Side-chain changes in a minibinder against a NifU family protein

The target was a NifU family protein, or possibly one domain of it, from an unclassified Campylobacter. All structures and binding outcomes here came from computer prediction, and none was measured in an experiment.

Target sequence: MMIFSDEELIEPCLNVLKSKLHILHNDGGDLEFLGVKNGVVYIKLLGACHGCAAANTTLKLGLERALKEQIDSNISLINLEGGKEAFEKL

Starting binder, 86 residues: SSSAEFRAKMKELKKEFKEAQKKGKAAMIKVLKEAVKVAEGFNKAGKLSKKQARTLEKMKAQLKAAEAGDPVPPGMFEHMFDMLQQ

Computed backbone of the complex, before any changes:
């Protein structure tokens, strides 16, 4: 059962993701926050590891774990390669 | 004012919650129960805004889930302490 709406999840999830940006930046990467829909946090991974499937999977799982642990265990995270345009069509 | 007194108490309890994170789930739950007790007292006295009262209800629901076996999500509770201070 989701206690918090998608809108209520935005700021706390952003705070968690911002706390992890240094790890991404150290590897030459970055992320773009796209939004939250139905308890799913959407991002777009950018930079040096953009095309590396294994590194993207490991990073996505680490970011997802942080969100589940810090905010809500029902949250999941998706790297949406199509970015904002793809997010707006969801 | 009662608003300032409540915010000061919630700020203090947020600090205690952050320290309790180092000790584990049981310590965190103990601090959260005290925070709810304090907030309920102010709510009963008519001293909480509607937004603060709604946040208190969500905090109570999340605490109940944690007591039922779910993890305590520390980032969300910290955020709710901040919301109660607004």
């Amino acid at each position: 059962m989701m206690i918090f709406s998608d809108e209520e999840l935005i700021e706390p999830c952003l705070n968690v993701l911002k706390s992890k940006l240094h790890i991404l930046h150290n590897d030459g990467g970055d992320l773009e926050f796209l939004g939250v829909k139905n308890g799913v946090v959407y991002i777009k991974l950018l930079g040096a590891c953009h095309g590396c499937a294994a590194a993207n999977t490991t990073l996505k799982l680490g970011l997802e774990r942080a969100l589940k642990e810090q905010i809500d265990s029902n949250i999941s995270l998706i790297n949406l390669e199509g970015g904002k345009e793809a997010f707006e069509k969801l | 004012s009662s608003s300032a007194e409540f915010r000061a108490k919630m700020k203090e309890l947020k600090k205690e919650f952050k320290e309790a994170q180092k000790k584990g789930k049981a310590a965190m739950i103990k601090v959260l129960k005290e925070a709810v007790k304090v907030a309920e007292g102010f709510n009963k006295a008519g001293k909480l805004s509607k937004k603060q009262a709604r946040t208190l209800e969500k905090m109570k629901a999340q605490l109940k889930a944690a007591e039922a076996g779910d993890p305590v999500p520390p980032g969300m509770f910290e955020h709710m302490f901040d919301m109660l201070q607004q």

The binder sat on the target through its third and fourth helices and the loop between them. From helix 3, K58 lay against target I3, F4 and E8, forming a salt bridge with E8, while Q62 touched I3. The loop residue P73 met target I71. From helix 4, P74 rested on target Q70, and G75 and M76 hydrogen-bonded to Q70 backbone to backbone. M76 also covered target F4, P12 and I71, H79 touched E11 and P12, and M80 touched F4.

Each mutant was built on, and compared with, the best design so far, called the template. Changed residues always belong to the binder.

Mutant 1. The changes were Q62→M and G75→N. Q62 had touched target I3, and G75 had hydrogen-bonded to target Q70. The bottom line was poorer predicted binding. No reliable bound arrangement emerged, so the contacts offered no explanation, and neither change could be singled out.

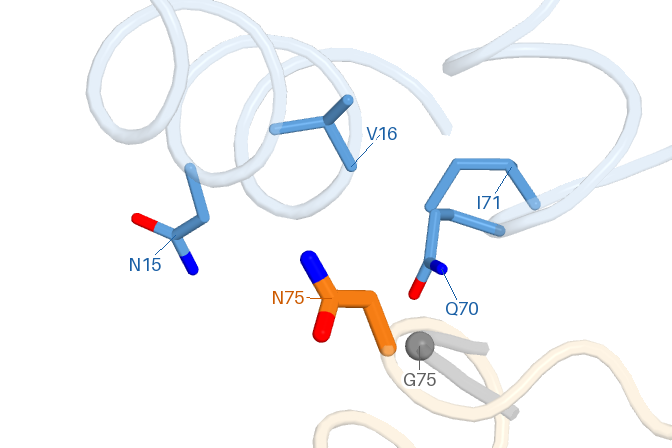
G75→N near target N15, V16, Q70 and I71, with the old side chain gray, the new one orange and target residues blue. Each close-up shows one of several predicted models, with close polar atoms joined by dashes; the description keeps to bonds found in a majority of the models.

Mutant 2. P73→H came with G75→L, replacing the proline against target I71 and the glycine bonded to target Q70. The pair was predicted to bind far more tightly and became the template. H73 hydrogen-bonded to the backbone of target K68 and E69 and to S73, and lay against I71, D72 and S73. L75 kept the backbone bond and added packing on Q70. Both covered more of the target, so either may have contributed.

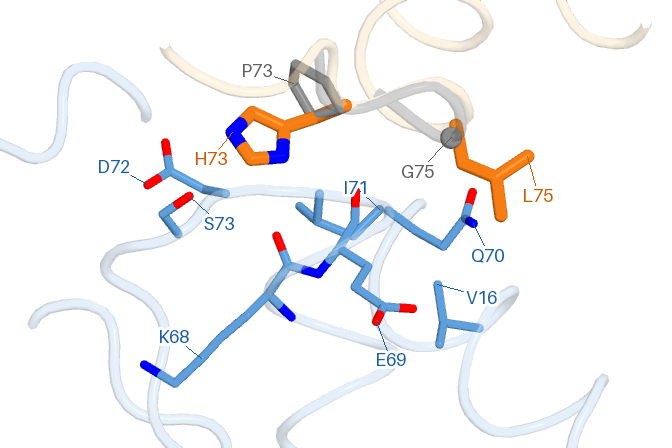
P73→H and G75→L with target V16 and K68 through S73.

Mutant 3. K58→E and M80→A altered two residues touching target F4; K58 also met I3 and paired with E8. The predicted effect was much weaker binding. The binder could not be placed with confidence. Glutamate might repel target E8 and alanine might leave F4 less covered, but the two effects were not separated.

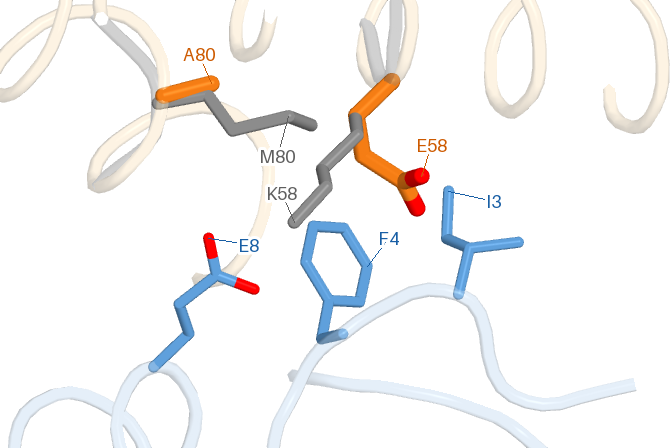
K58→E and M80→A laid onto the template's pose, beside target I3, F4 and E8.

Mutant 4. H73→N replaced the ring that bonded to target K68, E69 and S73 and lay along I71 to S73. For this variant, predicted affinity declined sharply, and no dependable complex was obtained. Asparagine can also form hydrogen bonds, so the loss suggested that the ring's size and shape mattered.

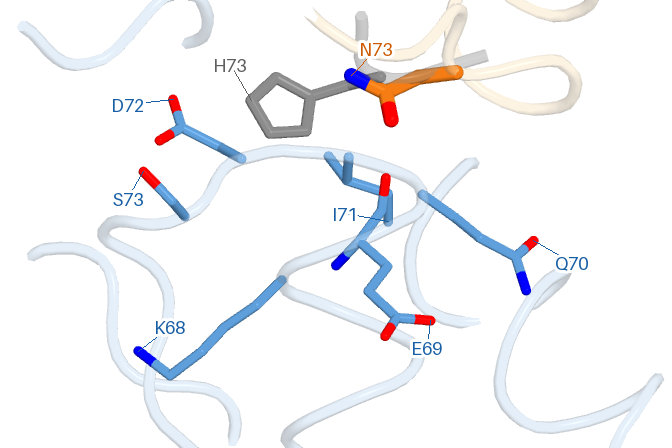
H73→N beside target K68 through S73.

Mutant 5. L75→V shortened a residue whose only partner was target Q70. Relative to the template, this made a far better predicted binder, and it was carried forward. V75 kept the backbone bond and touched target P12, V16, Q70 and I71, while binder K58 gained a hydrogen bond to the backbone of target I3. Valine branches close to the main chain, and its compact shape probably fitted this hydrophobic patch better than leucine did.

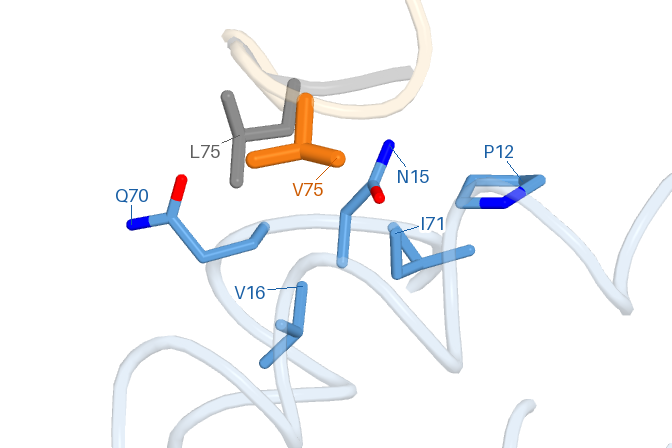
L75→V among target P12, N15, V16, Q70 and I71.

Mutant 6. Q62→H and V75→A changed the glutamine then touching target I3 and F4 and the valine on the hydrophobic patch. The computed verdict was strongly destabilizing for binding. H62 reached only I3, and A75 held Q70 but lost P12, V16 and I71. Binder K58 lost its bond to target I3, and binder M83 lost a contact with target E8. Alanine was probably too small for the patch, though H62 may have shared the blame.

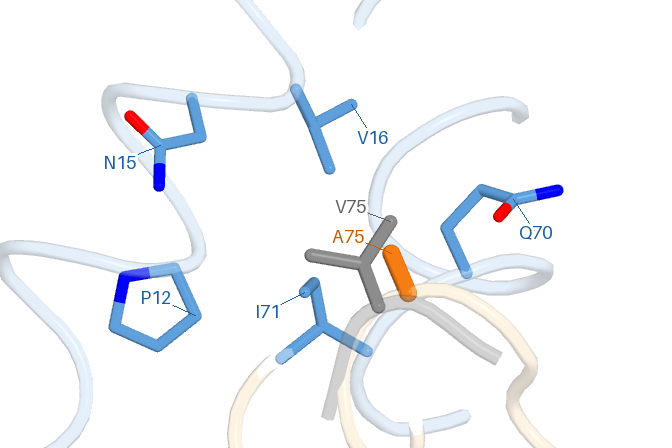
V75→A among target P12, N15, V16, Q70 and I71.

Mutant 7. H73→E replaced the histidine that bonded to the backbone of target K68 and E69 and covered Q70 through S73. The prediction came down to much poorer binding. E73 touched only Q70 and I71, and binder M83 left target E8. Glutamate lacked the ring's broad face and brought a negative charge near target E69 and D72, both plausible costs.

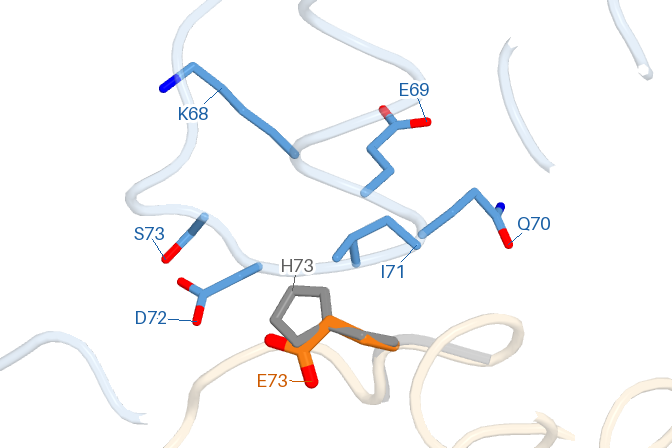
H73→E beside target K68 through S73.

Mutant 8. K58→D was paired with Q62→N. Both original residues touched target I3 and F4, and K58 also bonded to the I3 backbone and paired with E8. The prediction flagged this mutant as probably far looser than the template. Its position on the target was uncertain. As in mutant 3, an acid had replaced the partner of target E8, making repulsion a reasonable suspect.

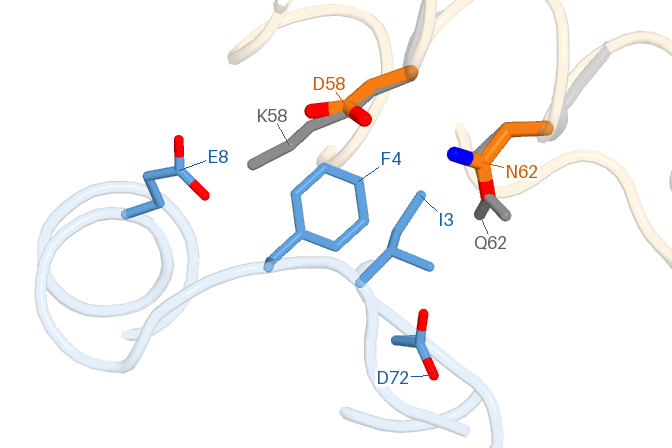
K58→D and Q62→N laid onto the template's pose, near target I3, F4, E8 and D72.

Mutant 9. Q21→M in helix 1 and A61→I in helix 3 changed two residues with no consistent target contact. The expected effect was stronger binding, and both changes entered the template. I61 reached target I3, and binder Q62 gained a hydrogen bond to target D72, while M21 stayed out of the interface. The added hydrophobic contact was the likelier cause, although neither change was tested alone.

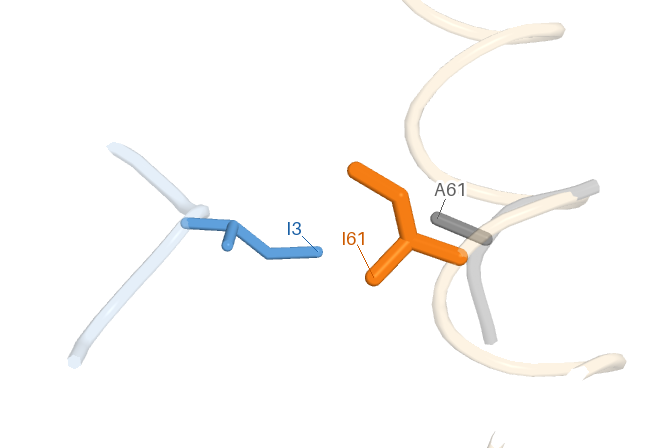
A61→I next to target I3.

Mutant 10. The changes were Q62→N and P74→H. Q62 had touched target F4 and bonded to D72, and P74 had rested on Q70. Predicted affinity held about steady, and the template was retained. N62 kept F4 but lost the D72 bond. H74 touched Q70 and bonded to its backbone, and binder H73 gained contact with target E69. Gains may have offset losses, and the tolerance of N62 here pointed toward D58 as the trouble in mutant 8.

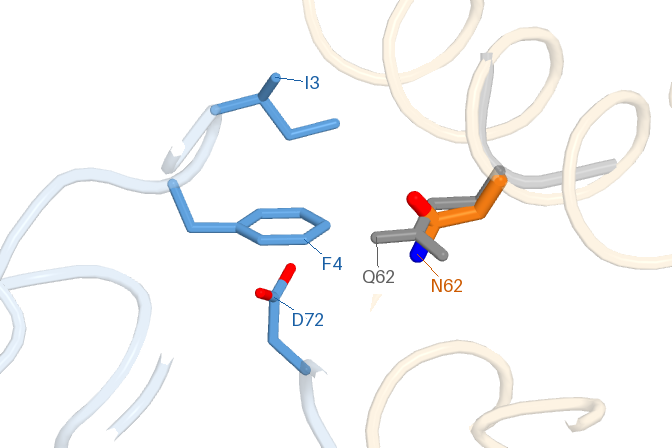
Q62→N near target I3, F4 and D72.

Mutant 11. Q62→Y came with H79→F. Q62 had met target F4 and D72, while H79 had bonded to the backbone of target E8 and touched E11 and P12. Against the template, this was predicted to be a much poorer binder, with no trustworthy placement. Phenylalanine could not supply the histidine's hydrogen bond, and tyrosine may have crowded its neighbors, but the cause remained open.

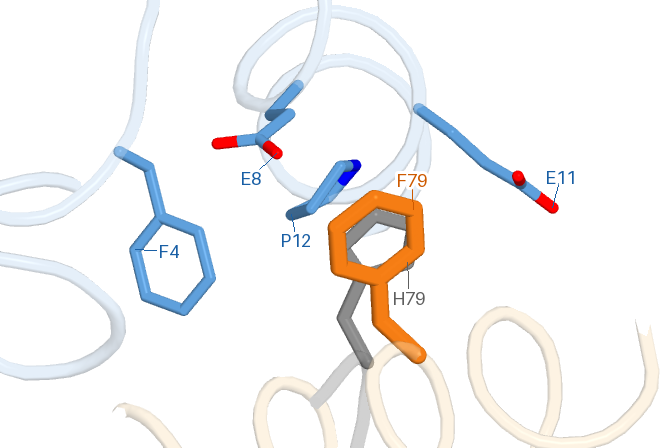
H79→F near target F4, E8, E11 and P12.

Mutant 12. H73→Y and M76→F changed the ring along target K68 to S73 and the methionine covering F4, P12 and I71. The pair was predicted to destabilize binding severely, and no convincing complex resulted. Flexible methionine can adapt to a space that a rigid ring cannot, though the larger tyrosine at 73 could also have been responsible.

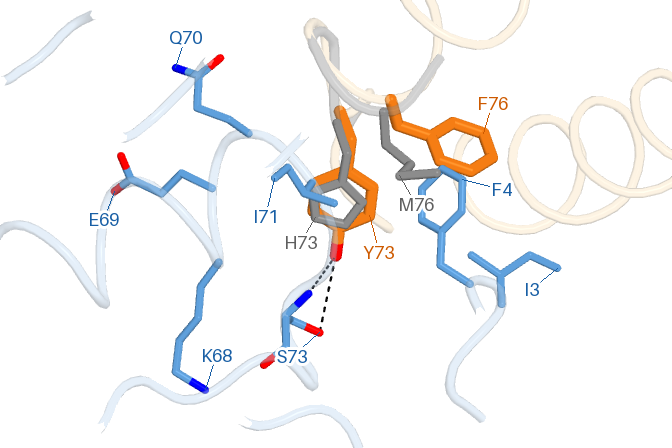
H73→Y and M76→F with target I3, F4, K68 through I71, and S73.

Mutant 13. V75→M and M76→W enlarged two neighbors that shared target P12, I71 and the Q70 backbone. In short, predicted binding was far poorer. The model settled on no clear arrangement. Extra bulk at the center of the interface may have held helix 4 away from its backbone partner.

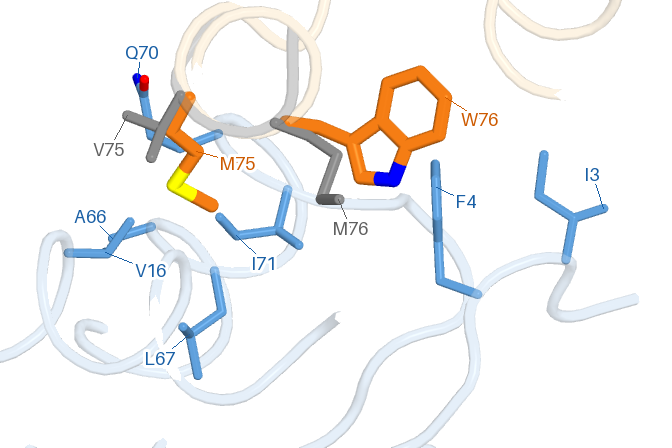
V75→M and M76→W laid onto the template's pose, with target I3, F4, V16, A66, L67, Q70 and I71.

Mutant 14. K58→V and P74→N replaced the lysine engaging target I3, F4 and E8 and the proline on Q70. The mutant was expected to bind more loosely than the template. V58 still touched I3 and F4, but N74 only grazed E69 and Q70. Binder R54 took over the I3 hydrogen bond and the E8 salt bridge, perhaps softening the loss, and binder Q62 bonded to the target I71 backbone. Meanwhile binder V75 lost target P12, and binder M83 lost target E8.

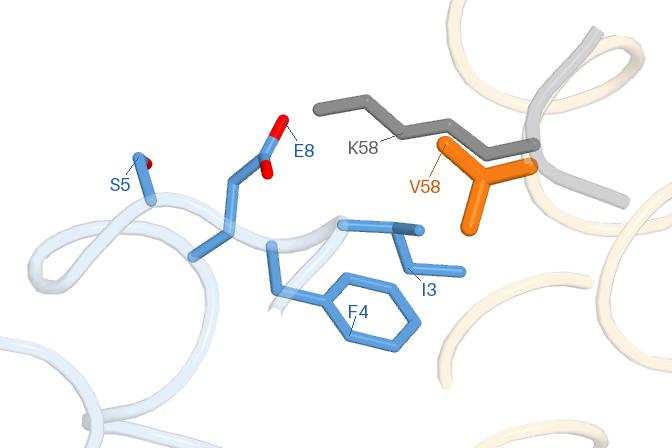
K58→V near target I3, F4, S5 and E8.

Mutant 15. H73→F exchanged the ring that bonded to target K68 and E69 and covered Q70 through S73. The predicted result was binding neither stronger nor weaker, so H73 stayed. F73 lost both hydrogen bonds but kept all the packing. Set beside mutants 4 and 7, this suggested that a flat aromatic face mattered more than those bonds.

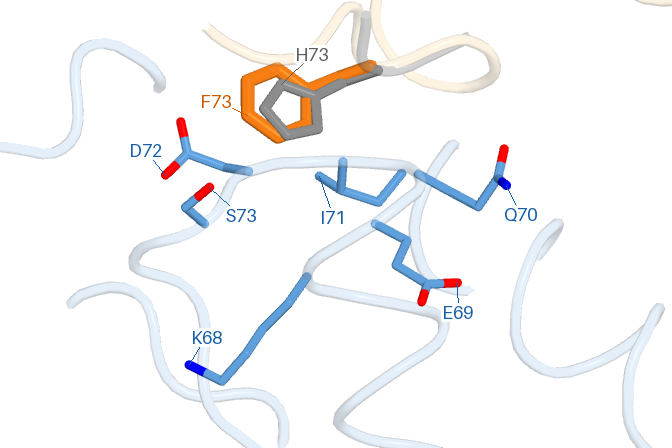
H73→F beside target K68 through S73.

Mutant 16. V75→L came with M83→Q. V75 had touched target P12, V16, Q70 and I71, and M83 had touched E8. Computed affinity declined. L75 again met only Q70, and Q83 just brushed E11. Binder Q62 lost its bond to target D72, and binder H73 traded contact with target Q70 for a bond to S73. Mutant 5 implicated the leucine, while the share of Q83 was unknown.

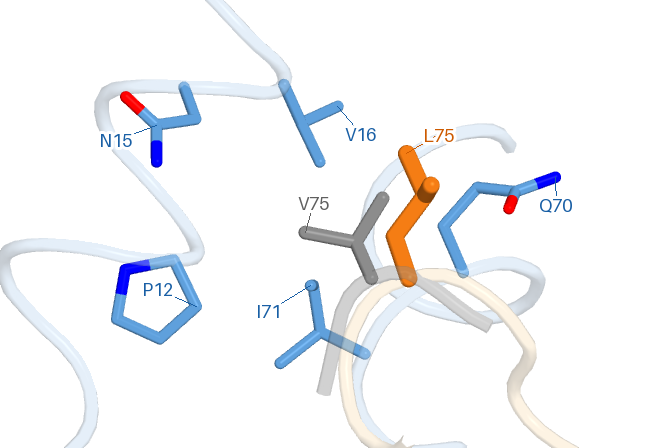
V75→L among target P12, N15, V16, Q70 and I71.

Mutant 17. Q62→S and P74→D changed the glutamine meeting target F4 and D72 and the proline on Q70. The result was a roughly equivalent predicted binder, and the template stood. S62 made only faint contact with I3 and F4, but D74 hydrogen-bonded to Q70, and binder H73 to target S73. As in mutant 10, the D72 bond appeared dispensable or replaceable.

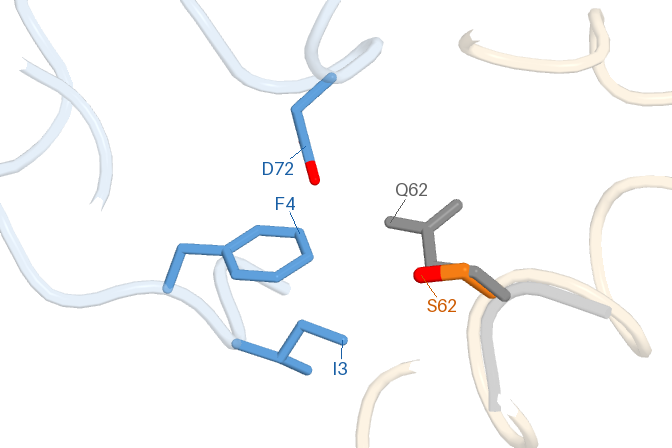
Q62→S near target I3, F4 and D72.

Mutant 18. K58→F and I61→L altered two residues on target I3, the lysine also engaging F4 and E8. The modelled verdict was heavily destabilizing, with no reliable binding geometry. Phenylalanine could form neither the salt bridge nor the lysine's hydrogen bond, a plausible cause, though leucine's different branching was not tested separately.

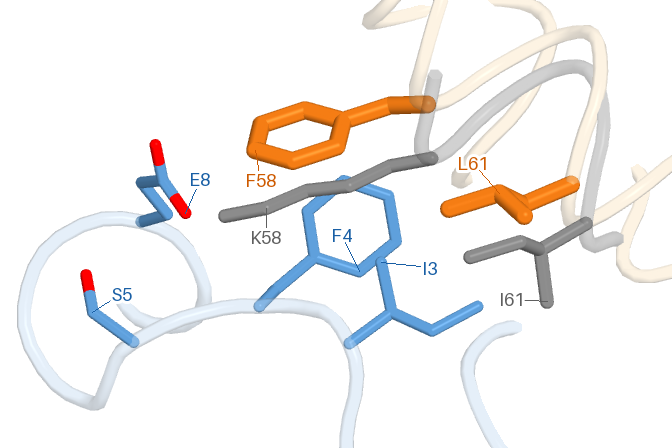
K58→F and I61→L near target I3, F4, S5 and E8.

Mutant 19. K58→W alone replaced the lysine that lay on target I3 and F4, bonded to the I3 backbone and paired with E8. The bottom line was much poorer predicted binding, and the binder's placement was unresolved. A large ring apparently could not stand in for a slender chain with a positive tip.

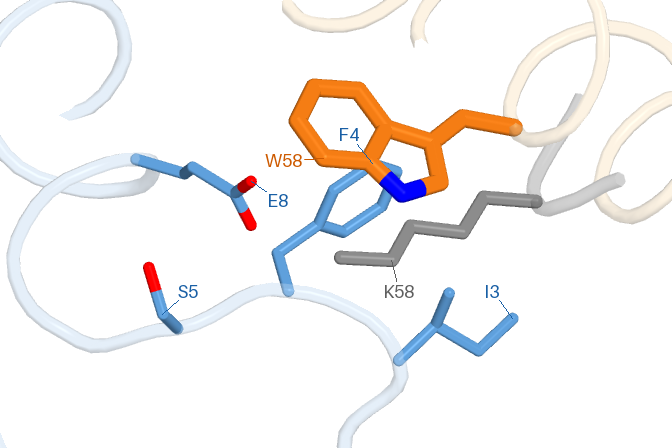
K58→W near target I3, F4, S5 and E8.

The best design overall was mutant 9, carrying Q21→M, A61→I, P73→H and G75→V. It was predicted to bind far better than the start, with a confidently modelled interface.

Final sequence: SSSAEFRAKMKELKKEFKEAMKKGKAAMIKVLKEAVKVAEGFNKAGKLSKKQARTLEKMKIQLKAAEAGDPVHPVMFEHMFDMLQQ

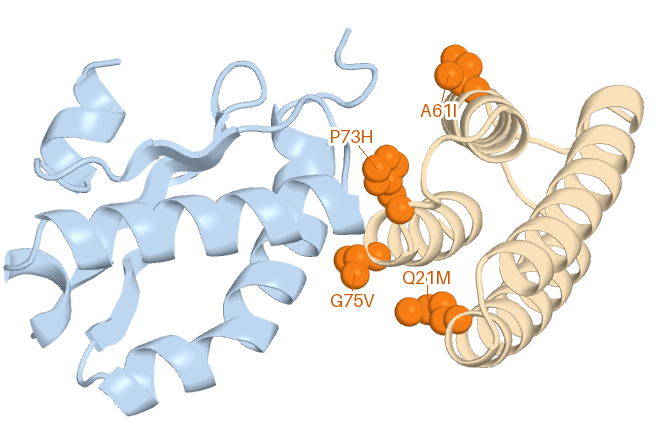
The final complex, with the target pale blue, the binder pale orange and side chains that differ from the start as orange spheres.

The predictions favored hydrophobic cover of target I3, F4, P12, V16 and I71, anchored by backbone bonds from binder 75 and 76 to target Q70. The clearest preferences were for compact valine at binder 75, histidine or phenylalanine at 73 along target Q70 to S73, and lysine at 58, whose chain covered I3 and F4 while its charge met E8. Isoleucine at 61 probably helped against target I3. Binder M76, H79, M80 and M83 seemed worth keeping, although each was changed only alongside another residue. Positions 62 and 74 accepted some polar replacements without predicted gain. The predictions argued against acids or large rings at 58, asparagine or glutamate at 73, leucine in place of valine at 75 and, less certainly, alanine at 75 or aromatic bulk at 76.